Working through edits to a minibinder against a response regulator

The target is a response regulator from Arcobacteraceae, and the binder is a 64-residue minibinder.

Target sequence: MKVLIVDDESLALARLKRVLNDNNIFDVAEFSDPLEAIKEISKTKFDAAFLDISMPNFSGLELAELILNIEPKTFIVFQTAYEEYALDAFKKGGMGYLLKPVEDIELKKTLQKISLYKEEKVNSSKKF

Starting binder sequence: SKLTEEEKEERRKDDREALAKLKAAMKELNEGNPGGMSEEKKQRLKKLVAKAIKALEEQLEALN

Predicted structure:
């Protein structure tokens, strides 16, 4: 599973990467600058993207719209310190939502959703 | 500067490649309706692509 993580705070990136690694997710591309992430999504396909909502220049909501235009099958997870973004996250194609600081139990639930989503995409692409 | 000229040239190449892809995406959006998206979603996506193009052009200029 190839995962993108984008957060302008380096400590938040390090924490999320560590919790992902603790859950056997090692193929992680991390960016603190959403513009660098945009360059990467133009050349690399990701199974899931964990996006901080409140970033300067490009919000996580804007980044999700660009990602889904290039790869509609990417599972989008938004992260924020603020609960009030939940409705906007779903309107912009979010399939998961995490409050910061990201906790192990909530990440595990999200990873289960990603696995189910990937399974559904594989089954729906088979013709019978 | 903290960057070597070799590192600057690598970043310039990367920025130019991404810029070309975003400009091609903008051209497709202007010429049609790829994926059959709503007009509202199409206009929003065009604004986001234009914003990314502008940001990359500014970044490329700063590497001079």
């Amino acid at each position: 599973m190839k995962v993108l993580i984008v957060d302008d705070e380096s400590l938040a990136l390090a924490r999320l990467k560590r919790v992902l690694n603790d859950n056997n997710i090692f193929d992680v591309a991390e960016f603190s600058d959403p513009l660098e992430a945009i360059k990467e999504i133009s050349k690399t396909k990701f199974d899931a993207a964990f996006l901080d909502i409140s970033m300067p220049n490009f919000s996580g909501l804007e980044l999700a719209e660009l990602i889904l235009n290039i790869e509609p099958k990417t599972f989008i997870v938004f992260q924020t310190a603020y609960e009030e973004y939940a409705l906007d996250a779903f309107k912009k194609g979010g399939m998961g939502y995490l409050l910061k600081p990201v906790e192990d139990i909530e990440l595990k639930k999200t990873l289960q959703k990603i696995s189910l989503y990937k399974e559904e995409k594989v089954n729906s692409s088979k013709k019978f | 500067s903290k960057l070597t000229e070799e590192e600057k040239e690598e970043r310039r190449k990367d920025d130019r490649e991404a810029l070309a892809k975003l400009k091609a995406a903008m051209k497709e959006l202007n010429e049609g309706n790829p994926g059959g998206m709503s007009e509202e979603k199409k206009q929003r996506l065009k604004k986001l692509v234009a914003k990314a193009i502008k940001a990359l052009e500014e970044q490329l200029e700063a590497l001079n």

Everything below, structures and outcomes alike, is computed: these are predicted changes in binding, and nobody has measured them.

The first replacement is D14S. D14 sits on the binder's helix 1, where it forms a salt bridge with the target's K43. So here's the deal with the D14S variant: it's predicted to bind the target about the same, so the template stays as it was. S14 gives up the salt bridge but picks up a hydrogen bond to the target's K39. Probably a small polar side chain is good enough next to these lysines.

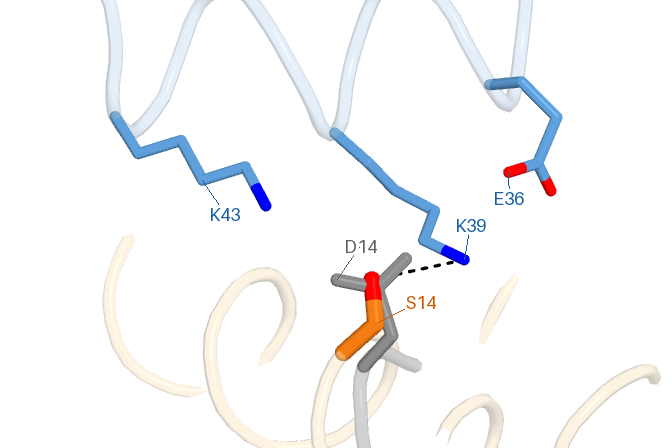
Close-up of D14S with the target's E36, K39 and K43; the old side chain is gray, the new one orange and the target's residues blue. In every panel, a dashed line is a polar contact in that particular model; the description keeps to bonds found in a majority of the models.

Next is L56P, on the binder's helix 2. L56 rests against the target's L35 and K39. The L56P variant binds the target far worse, probably, and it's dropped. The model doesn't settle on a trustworthy pose, so there are no new contacts to read. The likely reason is general: proline disrupts helices, and this one lands inside helix 2.

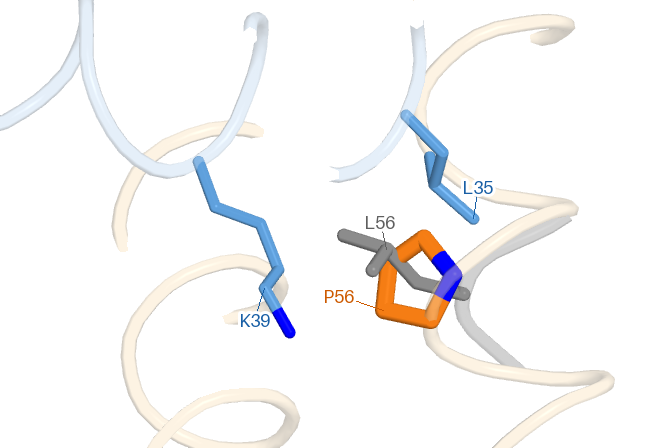
Close-up of L56P, laid onto the earlier design's pose, with the target's L35 and K39.

Now two replacements at once, R44Q and Q59E, both on helix 2. R44 packs against the target's E65 and forms a salt bridge with it, though it also sits near K92, another positive charge. Q59 hydrogen-bonds to the target's E36. Introduce R44Q and Q59E and what you get is a large predicted decline in binding, so the template is unchanged. No reliable pose comes out. Q44 can't offer E65 a positive charge, and E59 would put an acid near the acidic E36. Either could hurt, and this design can't separate them.

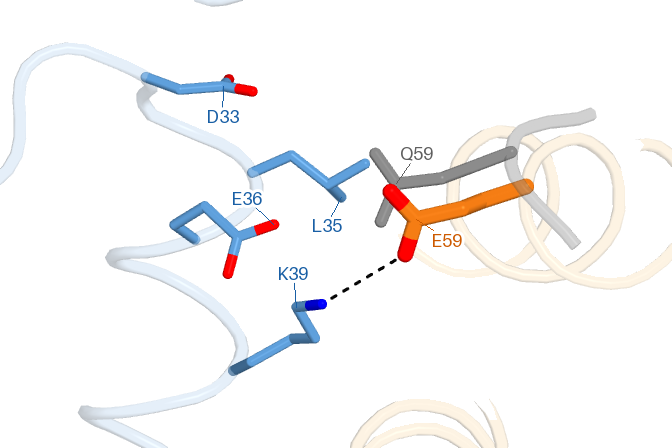
Close-up of Q59E with the target's D33, L35, E36 and K39.

V49A trims a residue on helix 2 that makes only marginal contact with the target's L66. So here's the deal with the V49A variant: it's predicted to bind the target far worse, and the template stays put. Again the model offers no dependable pose. Such a slight contact doesn't explain so big a drop. Lost side-chain bulk may matter in some way the contact list doesn't capture.

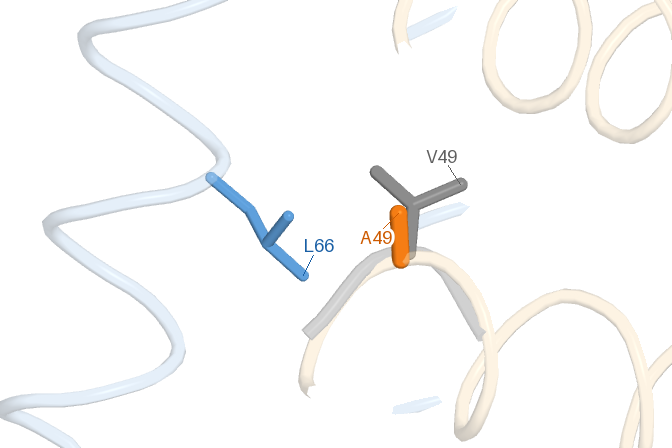
Close-up of V49A with the target's L66.

The next design pairs D15W with M37Y. D15, on helix 1, forms a salt bridge with the target's K39; M37, in the binder's loop, just grazes N69. The D15W and M37Y variant binds the target far worse, probably, so neither replacement is kept. W15 does pack against L35, E36 and K39, and Y37 hydrogen-bonds to N69. But the binder's L56 loses its contacts with L35 and K39, and Q59 loses its hydrogen bond to E36. My guess is that the bulky tryptophan takes over space L56 was using, although the pair can't be split.

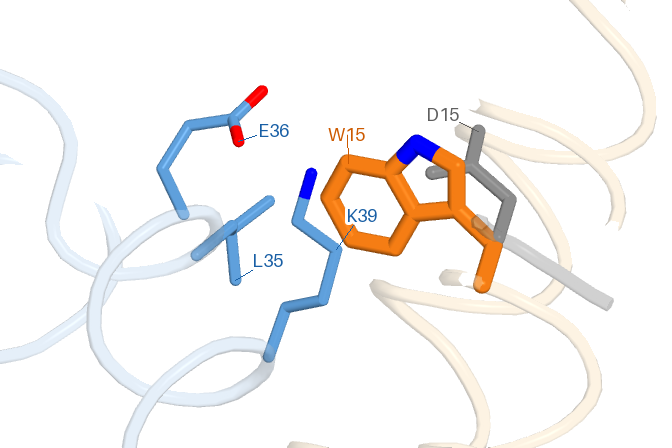
Close-up of D15W with the target's L35, E36 and K39.

Back to position 14, this time with D14F. In the template, D14 still has its salt bridge with the target's K43. Introduce D14F and what you get is a large predicted decline in binding, and the template carries on without it. No pose is predicted with confidence. A large, greasy ring has no charge to offer the lysines here, which may be why it fares worse than the small, polar serine did.

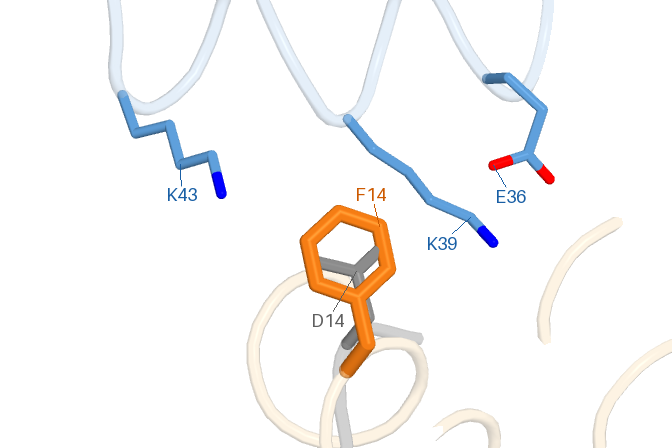
Close-up of D14F with the target's E36, K39 and K43.

R44K and K51R come together, swapping one positive residue for another at two places on helix 2. R44 has its packing and salt bridge with the target's E65, with K92 close by. K51 hydrogen-bonds to the backbone of N57, packs against F58 and forms a salt bridge with E62. So here's the deal with the R44K and K51R variant: it's predicted to bind the target worse, and the template holds. R51 keeps every one of K51's contacts, while K44 loses E65 and is left only with its unfavorable closeness to K92. That points toward position 44 as the weak spot, but the two weren't tried apart.

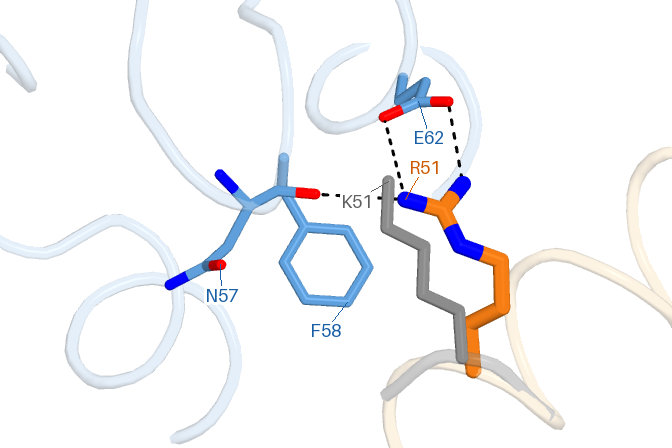
Close-up of K51R with the target's N57, F58 and E62.

The next pair is L22F on helix 1 and L45M on helix 2. L22 hardly reaches the target's I38, and L45 packs against N69. The L22F and L45M variant binds the target better, probably, so both replacements go into the template. F22 now packs against I38 and S42, and M45 touches E65 as well as N69. D15 also gains packing against K39. The longer reach of both side chains plausibly helps, but there's no telling how much each contributes.

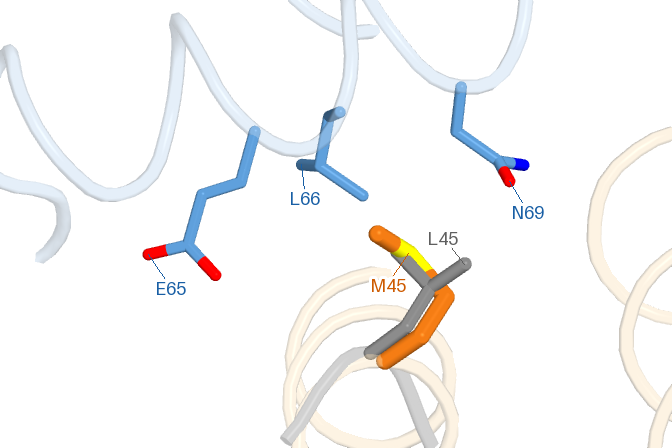
Close-up of L45M with the target's E65, L66 and N69.

On this new template comes D15Q. D15 forms a salt bridge with the target's K39 and packs against it, at the cost of sitting near the acidic E36. Introduce D15Q and what you get is a large predicted decline in binding, so D15 stays. Q15 still packs against K39 and hydrogen-bonds to it. What's missing is the negative charge, which is the likely culprit, though the size of the drop is more than this one contact obviously accounts for.

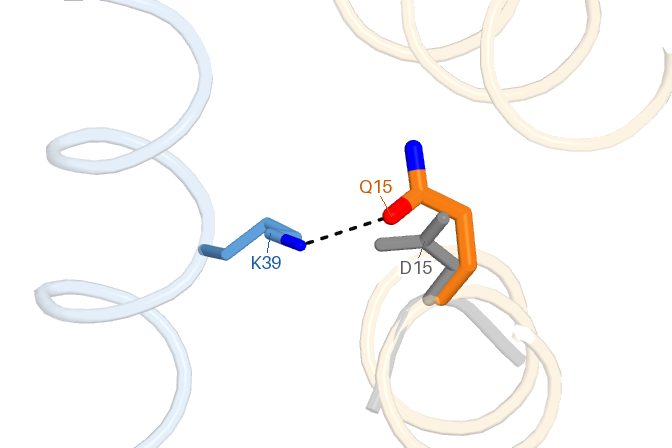
Close-up of D15Q with the target's K39.

The same position is then given the opposite charge, with D15K. The residue being replaced has the contacts just described: the salt bridge and packing with K39, and the closeness to E36. So here's the deal with the D15K variant: it's predicted to bind the target far worse, and the template doesn't change. There's no pose worth reading contacts from. A lysine facing the target's K39 would be expected to repel it, and having E36 nearby evidently doesn't make up for that in the prediction.

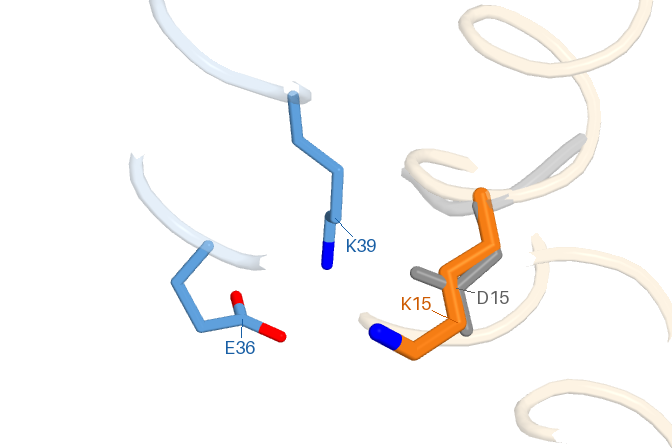
Close-up of D15K, laid onto the earlier design's pose, with the target's E36 and K39.

A18D is also on helix 1. A18 is small and packs against the target's K39. The A18D variant binds the target far worse, probably, so the alanine is kept. The predicted pose isn't reliable. On charge alone, an acid near K39 might sound attractive, so charge doesn't explain this one. Perhaps a bulkier, charged group simply doesn't suit a spot where alanine packs closely.

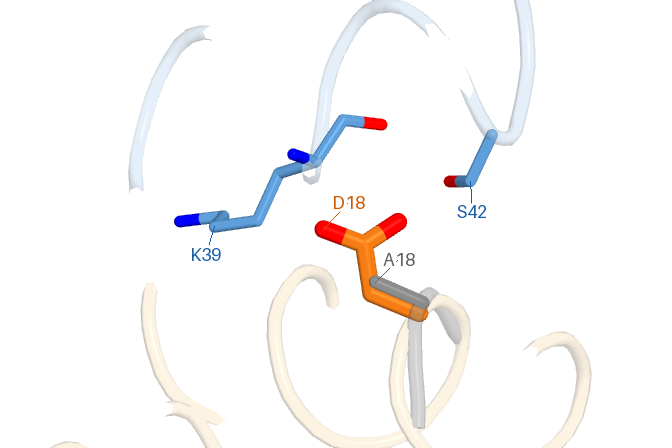
Close-up of A18D, laid onto the earlier design's pose, with the target's K39 and S42.

Position 49 comes up again, now with V49I, which adds bulk instead of removing it. V49 still makes only a faint contact with the target's L66. Introduce V49I and what you get is no real shift in predicted binding, so the template keeps its valine. I49 touches L66 just as faintly. D15 loses its packing against K39, but also its awkward closeness to E36. Valine and isoleucine are similar greasy side chains, which fits the flat result.

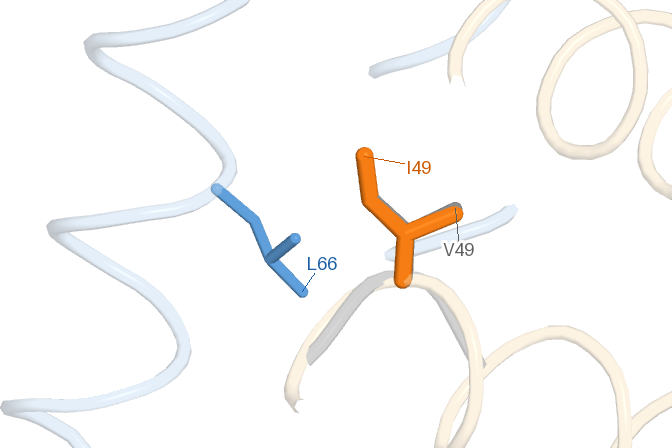
Close-up of V49I with the target's L66.

Then D14T and L56E together. In this template D14 packs against the target's K39 and forms a salt bridge with K43, while L56 packs against L35 and K39. So here's the deal with the D14T and L56E variant: it's predicted to bind the target far worse, and neither replacement is carried forward. No confident pose emerges. Glutamate is a poor substitute for leucine against the greasy L35, so L56E is a reasonable suspect, but the design doesn't isolate it.

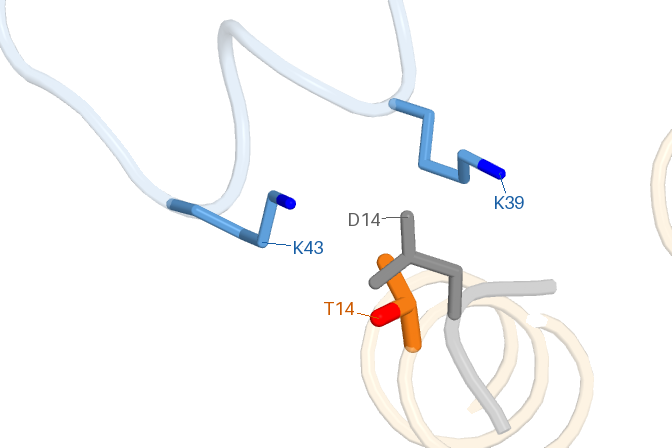
Close-up of D14T with the target's K39 and K43.

L48R changes the middle of helix 2. L48 packs against the target's E62, E65 and L66. The L48R variant binds the target far worse, probably, and the leucine remains. The model can't place this variant reliably. Two acids nearby might seem to invite an arginine, yet the prediction goes the other way. Probably the cost is putting a charged side chain where a greasy one had been packing.

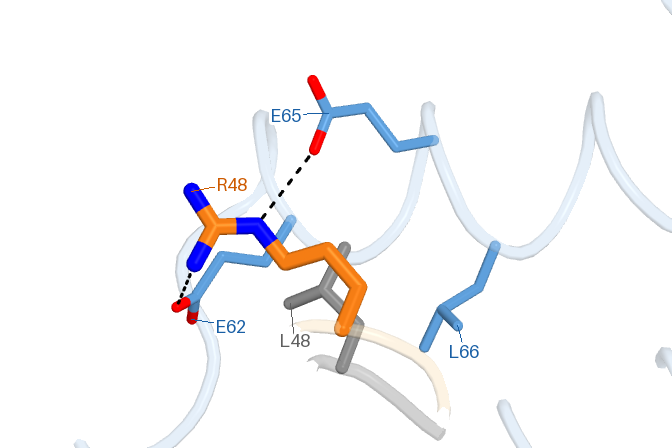
Close-up of L48R with the target's E62, E65 and L66.

K21F is on helix 1. K21 hydrogen-bonds to the backbone of the target's S42 and packs against that residue. Introduce K21F and what you get is a predicted improvement in binding, so F21 joins the template. The hydrogen bond goes, and so does D15's packing against K39, but F21 packs against both S42 and I70. The likely gain is the greasy contact with I70, which the lysine didn't make.

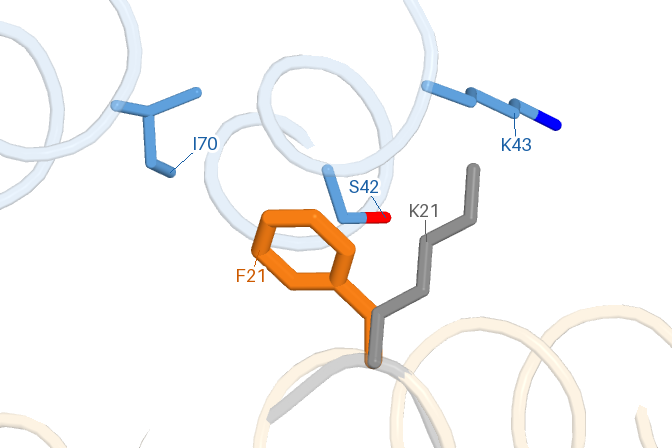
Close-up of K21F with the target's S42, K43 and I70.

The next design combines F22L and A52D. F22 packs against the target's I38 and S42; A52, on helix 2, only skims I38 and F58. So here's the deal with the F22L and A52D variant: it's predicted to bind the target far worse, so F22 and A52 both stay. There's no dependable pose. F22L shortens a useful contact, and A52D puts a charge beside two greasy residues. Both are plausible problems, and they can't be untangled here.

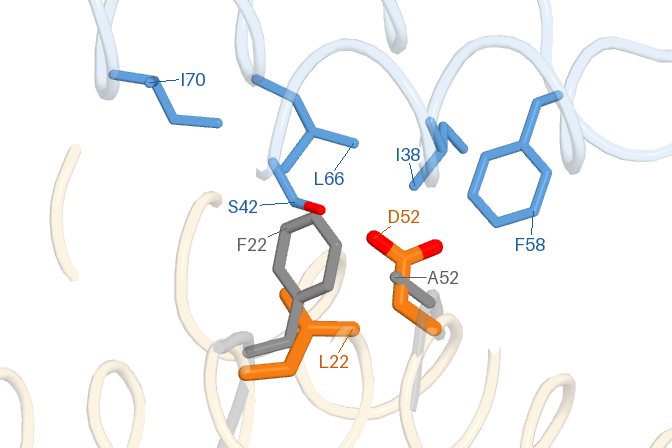
Close-up of A52D and F22L, laid onto the earlier design's pose, with the target's I38, S42, F58, L66 and I70.

Last comes A52I at that same helix 2 position, where A52 has only its slight contacts with the target's I38 and F58. The A52I variant binds the target better, probably, and it becomes the template. I52 packs properly against both residues. F22 also reaches L66, and L48 picks up F58, though L48 gives up E65 and L66, and R44 stops packing against E65. Filling the space beside I38 and F58 with a greasy side chain is the likely benefit.

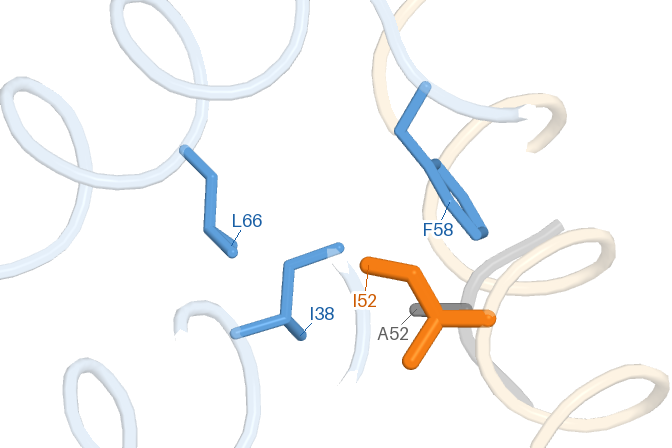
Close-up of A52I with the target's I38, F58 and L66.

That last design is the best overall, and it's predicted to bind far better than the starting one. It carries K21F, L22F, L45M and A52I.

Final binder sequence: SKLTEEEKEERRKDDREALAFFKAAMKELNEGNPGGMSEEKKQRMKKLVAKIIKALEEQLEALN

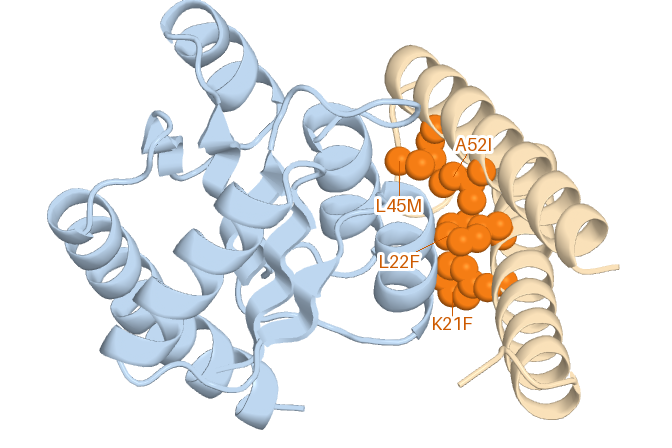
The whole final complex, target pale blue and binder pale orange, with the side chains that differ from the start as orange spheres.

So what does this target want from a binder? The predictions favor greasy side chains on the binder's helices facing the target's greasy patches: phenylalanine at 21 against I70, phenylalanine at 22 against I38 and L66, and isoleucine at 52 against I38 and F58. Leucine at 48 and 56 belongs to the same surface, and charge at 48 looks costly. Methionine at 45 came in with F22, so its own share is unknown.

Around that, charges should match. Keep an acid at 15 for the target's K39, since glutamine and lysine both fared far worse there. Position 14 is looser: serine did as well as aspartate, but phenylalanine didn't. Arginine at 44 pairs with E65 and lysine at 51 with E62, though the evidence at both comes only from paired replacements. Keep 18 small, and keep valine or isoleucine at 49, even though its contacts don't show why. Avoid proline within helix 2, and be wary of acids beside I38 and F58.